Biochemist: The target is a PemK/MazF family toxin from a Sphingomonas type II toxin-antitoxin system, and the starting binder is an antibody Fv with a heavy chain (HC) and a light chain (LC), each numbered sequentially.
Target sequence: MALTRGDVVLVAEGKPRPVVIIQSDSLPTPDAVLICPLTSFLIDAPIYRPTIGPSATNGLIVTSQLMLDRVTPARRTRIDRAIGRLSDPDMERLALALIVLLDLVG
Starting HC and LC: VH: EVQLVESGGGLVQPGGSLRLSCAASGFRFKLTSFHWVRQAPGKGLEWVASIIVVLGRSYYADSVKGRFTISADTSKNTAYLQMNSLRAEDTAVYYCARTDISTAPGWALDYWGQGTLVTVSS VL: DIQMTQSPSSLSASVGDRVTITCRASQSVSIMLAWYQQKPGKAPKLLIYSATKLLSGVPSRFSGSRSGTDFTLTISSLQPEDFATYYCQQYFDYPYTFGQGTKVEIK

Modelled complex:
């Protein structure tokens, strides 16, 4: 299965769970890919838990949050299937939030 | 204090060009997104274009794609809207607005300039 | 494109009245909805963000609510300075879109 940055995929770690592929397409790694988990357990933390609304495009069925404080590798063999993609504005929100969280602009 | 000051509006004939400027101060320019929103006389608000400065990405309303270009110059703390092939329906007050994700309003347009009038008339 | 349908287009009210303005999105916009106030000759001002959160400095008589794709701005007791035009705006997806506006006038 071809995986691209912005794909919403299910990872088979027990129950299938949605995650977003965040790894650059130009920097592929053979065993694993960097992902950001999604959760339906919402908290008031707009920088490291940006809210993602469900849509037909992203394949989510409930309001979810990106867990930017939980970015982790996922083994490619554990990725079950893609269910959609994040919209352009949601990918921008993800990218800007990571820049702030990691203090990349100083 | 946050300030956005638009300039560059005026009277122009159809087919002409103008460049609007939005001079920004009081915040970290690179972490900001800028938006142009226009309002035709007696009408509502219409989003025109956005730029995500740090990502270098720009987005446009269909009505202006191919004719307008949004840009930013971090050395001058200024966002721009280059408007080409102007039409009568582009006549409006053009507002510059910002979003700053490091603030509580995050992705909403929390600060607006006072606007600059563009009149396209033959 | 996501259409924002705002109602009513205008209303007349007296000081002290409870005013309710509604905005319906043609599809889900999650909580990515803002309310703006605009007075004649002035730029819009942000009142409410994330559908329900009040911007610091905005009077507590303003509130926002959401039920699915239906959003409501409420002014619990209208004041003289509240006579203005109000706009909803979704920022869920491009193109960002505004409702057509609701003019609140003195009765």
Structures and binding outcomes alike come from a structure prediction model; no assay has measured any of them. Each step is tried on the incumbent, meaning the best design so far. Quick sanity check on S28Q in CDR-L1 of the LC: gain, loss, or wash?

Structural biologist: Wash, by prediction, so the starting design stays the incumbent. S28 sits at the edge of the interface, only just reaching the target's P54, and Q28 does no more. The longer polar side chain probably finds little to work with beside a proline. The model also drops the contact between M32 of the LC and the target's R93, yet predicted binding hardly moves.

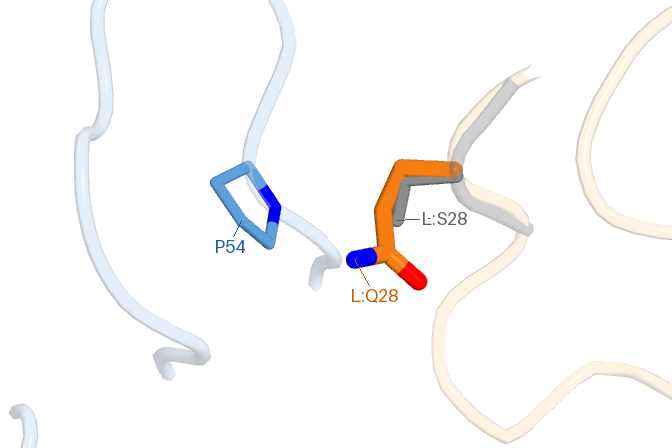
Close-up of LC S28Q near the target's P54, with the old side chain in gray, the new one in orange and the target residue in blue. In every panel, a dashed line is a polar contact in that particular model; only those that persist from model to model count as bonds in the text.

Biochemist: D93 is in CDR-L3 of the LC. What's the verdict on D93Y?

Structural biologist: Unfavourable, with weaker predicted binding; D93 stays. In the incumbent, D93 lies against the target's P89. The model can't place Y93 with any confidence, so that contact is no longer dependable. A likely reason is size: a large aromatic ring replaces a small acid and doesn't settle into the same space.

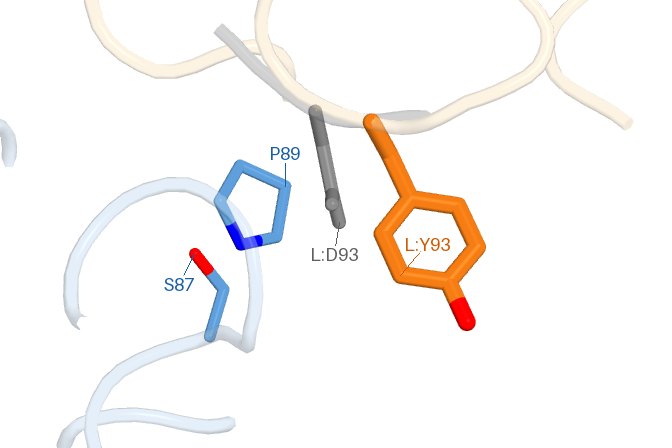
Close-up of LC D93Y with the target's S87 and P89.

Biochemist: Over to CDR-H2 of the HC. Is the V54I variant a stronger binder?

Structural biologist: No, it's predicted to bind about as well, and V54 is kept. V54 touches two greasy target residues, L96 and I99. I54 holds on to I99 but loses L96, and the LC's M32 again loses its contact with the target's R93. Valine and isoleucine are both hydrophobic and differ by a single carbon, which may be why the exchange matters so little.

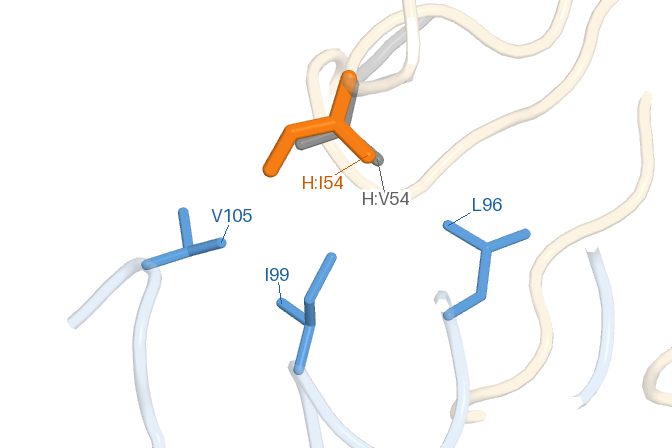
Close-up of HC V54I with the target's L96, I99 and V105.

Biochemist: That M32 keeps coming up. Quick sanity check on M32Y in CDR-L1 of the LC: gain, loss, or wash?

Structural biologist: Gain, and a large one by prediction, so M32Y joins the incumbent. M32 only rests against the target's R93. Y32 still does that, and its side chain also hydrogen-bonds to R93 and to the backbone of the target's T51. My inference is that tyrosine suits this spot because it pairs an aromatic face with a polar hydroxyl, where methionine offers only bulk. Other contacts shift too: R28 of the HC now forms a salt bridge with the target's D103, so Y32's own contacts may not account for the whole gain.

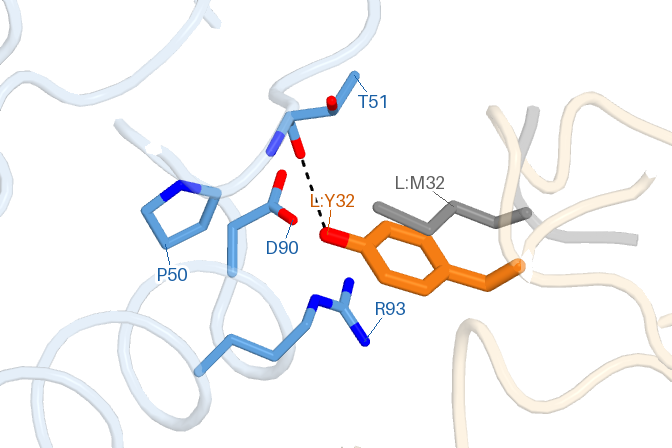
Close-up of LC M32Y with the target's P50, T51, D90 and R93.

Biochemist: Now a charged residue in CDR-H2 of the HC. What's the verdict on R57T?

Structural biologist: Unfavourable, with much weaker predicted binding. R57 stays. It makes a salt bridge with the target's E92, and T57 is left with only a marginal contact there. Threonine is short and uncharged, so it can't replace that pairing, which probably explains much of the loss. The salt bridge between the HC's R28 and the target's D103 disappears as well.

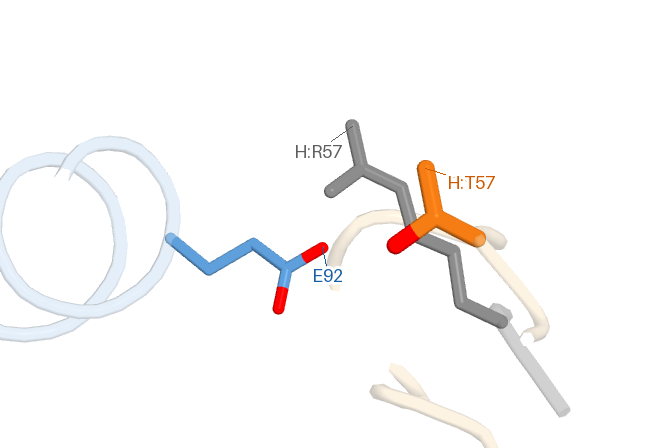
Close-up of HC R57T with the target's E92.

Biochemist: And in CDR-H3 of the HC, is the I101K variant a stronger binder?

Structural biologist: No, it's a far weaker binder by prediction, and I101 remains. I101 lies against the target's L96 and V100, both hydrophobic. K101 has only slight contact with I47 and V100. Putting a positive charge among greasy side chains, with no acidic partner in the modelled contacts, is the probable problem. Y32 of the LC also loses its hydrogen bond to the target's R93.

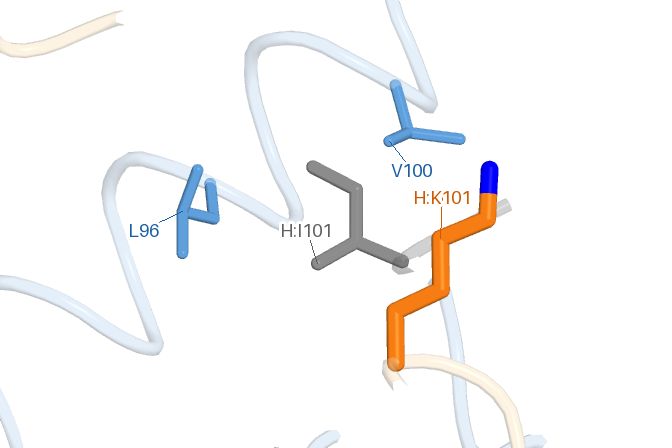
Close-up of HC I101K with the target's L96 and V100.

Biochemist: The next step makes three substitutions at once: I52G and R57I in CDR-H2 of the HC, and Y94F in CDR-L3 of the LC. Quick sanity check on the trio: gain, loss, or wash?

Structural biologist: Loss, and a large one by prediction, so none of the three is carried forward. I52 rests against the target's E92 and L96, R57 pairs with E92, and Y94 has a slight contact with E92. None of the replacements is placed with confidence. Glycine has no side chain to fill I52's role, and isoleucine has no charge to offer E92. R57T alone was already very costly, so losing the arginine probably contributes here, but this step can't divide the blame among the three.

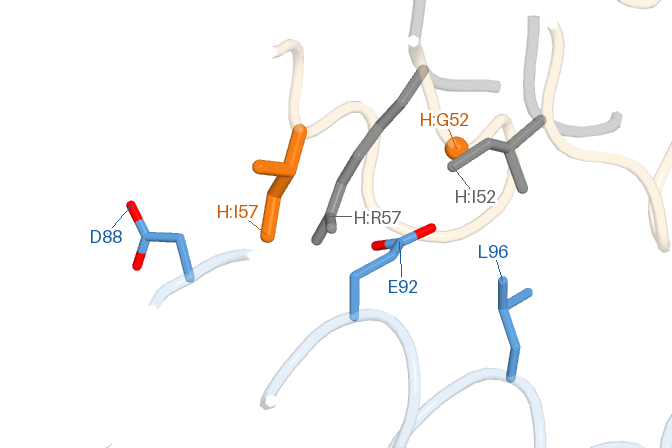
Close-up of HC I52G and R57I with the target's D88, E92 and L96.

Biochemist: Back to position 101 of the HC, with isoleucine still in place. What's the verdict on I101F?

Structural biologist: Favourable: predicted binding improves, and I101F enters the incumbent. F101 keeps the contact with the target's L96 but loses the one with V100, so the contact list alone doesn't explain the gain. A plausible reading is that the larger aromatic ring covers L96 better. It also fits the lysine result, since this spot accepts a hydrophobic side chain and does badly with a charged one.

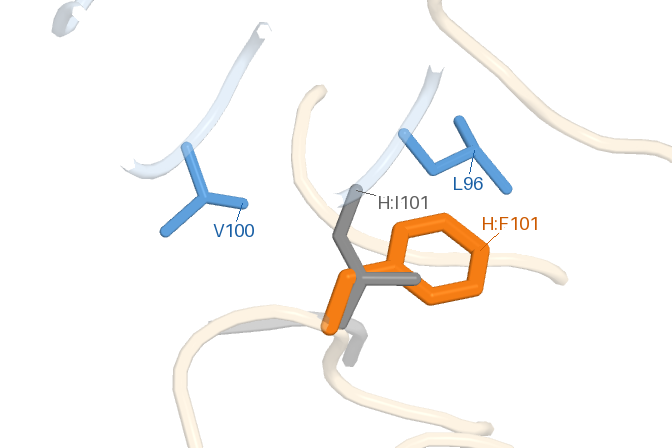
Close-up of HC I101F with the target's L96 and V100.

Biochemist: There's another aromatic residue in CDR-H3 of the HC. Is the W107Y variant a stronger binder?

Structural biologist: No, it's predicted to bind about as well, so W107 stays. W107 lies against the target's P50 and R93. Y107 keeps R93, gives up P50 and picks up L96. Both residues are aromatic, and either ring seems able to cover the arginine and a hydrophobic neighbour, which may be why the two come out level.

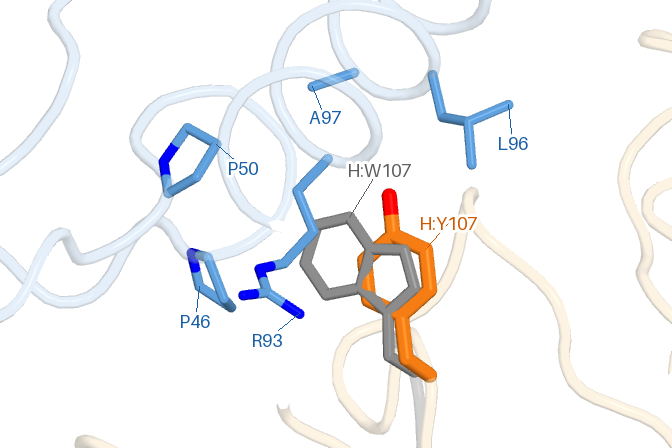
Close-up of HC W107Y with the target's P46, P50, R93, L96 and A97.

Biochemist: Let's test the tyrosine that came in at position 32 of the LC. Quick sanity check on Y32N: gain, loss, or wash?

Structural biologist: Loss, a large one by prediction, and Y32 is retained. Y32 hydrogen-bonds to the backbone of the target's T51 and rests against R93. N32 loses the hydrogen bond and has only a faint contact with R93. Asparagine is polar but smaller and has no ring, so polarity alone doesn't seem to be enough here.

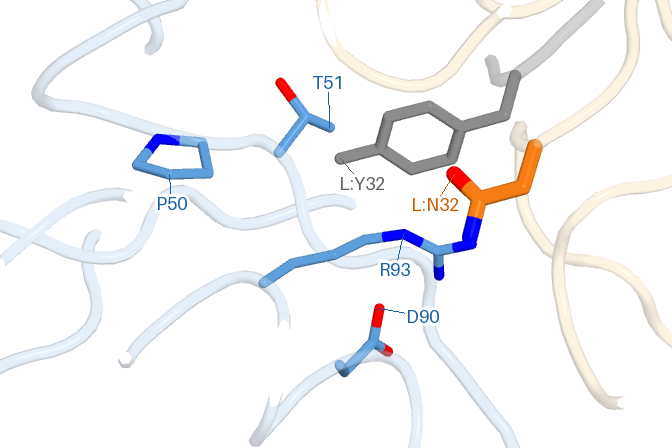
Close-up of LC Y32N with the target's P50, T51, D90 and R93.

Biochemist: Another group of three: T32A in CDR-H1 of the HC, with S30V in CDR-L1 and F92Y in CDR-L3 of the LC. What's the verdict?

Structural biologist: Favourable: predicted binding improves, and all three are carried forward. Position 32 of the HC has no lasting target contact before or after. S30 only grazes T51, I52 and G53 of the target, while V30 rests against G53. F92 has just a backbone hydrogen bond to R93. Y92 keeps it, adds hydrogen bonds to S87 and D90, and lies against P89, D90 and R93. The tyrosine's hydroxyl probably helps in such a polar patch, but the three arrived together, so the credit can't be assigned.

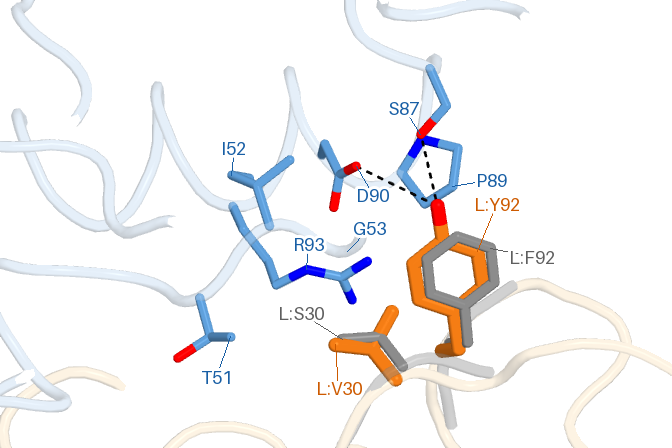
Close-up of LC F92Y and S30V with the target's T51, I52, G53, S87, P89, D90 and R93.

Biochemist: Three more together: R57N in CDR-H2 of the HC, plus I31Q in CDR-L1 and Y92F in CDR-L3 of the LC. Is this variant a stronger binder?

Structural biologist: No, it's a weaker binder by prediction, and all three are dropped. N57 keeps a hydrogen bond to the target's E92 but not the salt bridge. Q31 still rests against T51 and adds a hydrogen bond to it. F92 loses the hydrogen bonds to S87 and D90, along with the contacts to P89 and D90. Losing a charge pair at 57 and a hydroxyl at 92 could both hurt, though this step doesn't separate them. The extra bond from Q31 isn't enough to rescue the set.

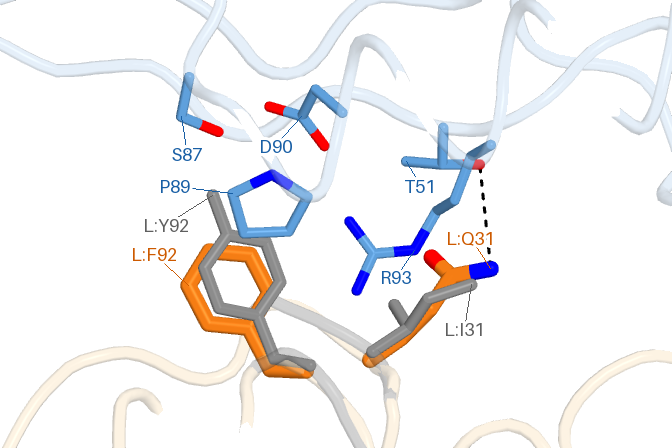
Close-up of LC Y92F and I31Q with the target's T51, S87, P89, D90 and R93.

Biochemist: Next door in CDR-L3 of the LC, quick sanity check on Y91R: gain, loss, or wash?

Structural biologist: Wash, by prediction; Y91 stays. Y91 has only slight contact with the target's R93. R91 makes a backbone hydrogen bond to R93, while neighbouring Y92 loses its contact with P89. A backbone bond doesn't depend directly on the side chain, so the new arginine itself appears to add little.

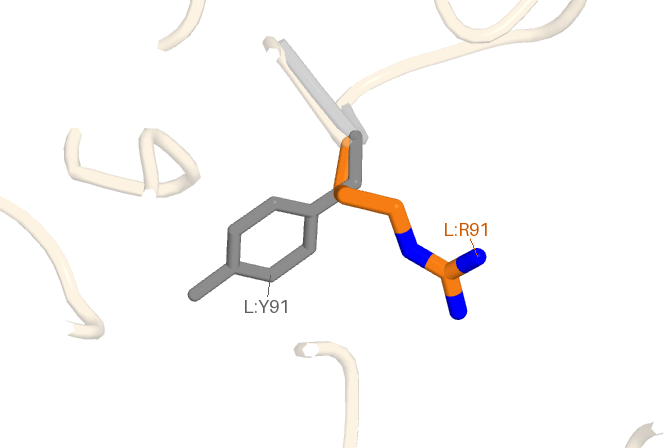
Close-up of LC Y91R, with no target residue close enough to be drawn.

Biochemist: And T103S, in CDR-H3 of the HC. What's the verdict?

Structural biologist: Neutral. Predicted binding is unchanged, and T103 is kept. Both T103 and S103 only brush the target's I47. The two side chains are small and carry a hydroxyl, differing by one methyl group, so a small effect at such a marginal contact is unsurprising.

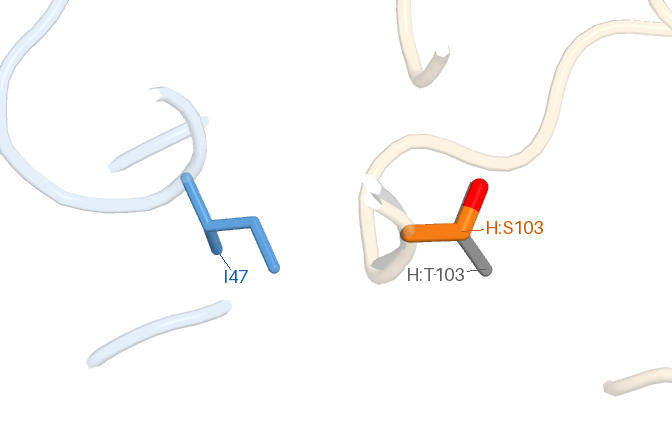
Close-up of HC T103S with the target's I47.

Biochemist: Position 94 in CDR-L3 of the LC was changed earlier only as part of a group. Is the Y94N variant, on its own, a stronger binder?

Structural biologist: No, it's predicted to bind about as well, so Y94 stays. Y94 has a slight contact with the target's E92, and N94 has no lasting contact at all. With so little there to lose, the tyrosine probably contributes little in this design.

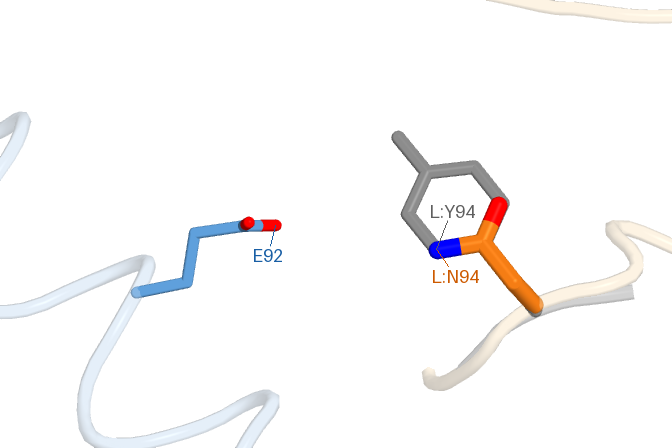
Close-up of LC Y94N with the target's E92.

Biochemist: So which design finishes as the overall best?

Structural biologist: The one set by the T32A, S30V and F92Y step. Relative to the start, it carries T32A and I101F in the HC, and S30V, M32Y and F92Y in the LC. It is predicted to bind far better than the starting design.
Final HC and LC: VH: EVQLVESGGGLVQPGGSLRLSCAASGFRFKLASFHWVRQAPGKGLEWVASIIVVLGRSYYADSVKGRFTISADTSKNTAYLQMNSLRAEDTAVYYCARTDFSTAPGWALDYWGQGTLVTVSS VL: DIQMTQSPSSLSASVGDRVTITCRASQSVVIYLAWYQQKPGKAPKLLIYSATKLLSGVPSRFSGSRSGTDFTLTISSLQPEDFATYYCQQYYDYPYTFGQGTKVEIK

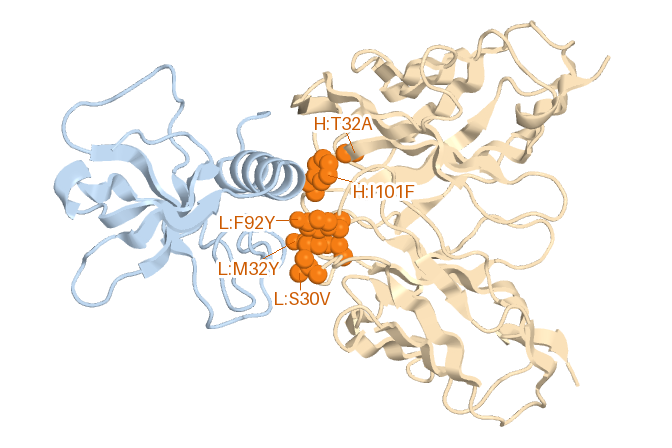
The whole final complex, with the target in pale blue, the binder in pale orange and the side chains that differ from the start as orange spheres.

Biochemist: What does this target want from a binder, then?

Structural biologist: The predictions favor a greasy HC surface framed by well-matched polar and charged contacts. At HC 101, facing the target's L96, they favor a hydrophobic side chain, phenylalanine over isoleucine, and lysine should be avoided. HC 54 accepts valine or isoleucine, and HC 107 accepts tryptophan or tyrosine. I52 of the HC is worth keeping beside E92 and L96, though its loss was only tested alongside other changes.

Biochemist: And the polar contacts?

Structural biologist: Keep arginine at HC 57 to pair with the target's E92. Threonine alone is very costly, and the groups containing isoleucine or asparagine also do worse. At LC 32, tyrosine is clearly favored over methionine and asparagine, since it serves both R93 and the backbone of T51. Tyrosine at LC 92 looks useful near S87, D90 and R93, but it was only ever changed in company. At LC 93, keep the aspartate and avoid tyrosine.

The final model also shows salt bridges from R28 of the HC to D103 and from K53 of the LC to D44. Neither binder residue was varied, so keeping them is a sensible default, not a tested lesson. LC 28, 91 and 94 and HC 103 tolerate the single changes tried, so they offer more freedom but little sign of a gain.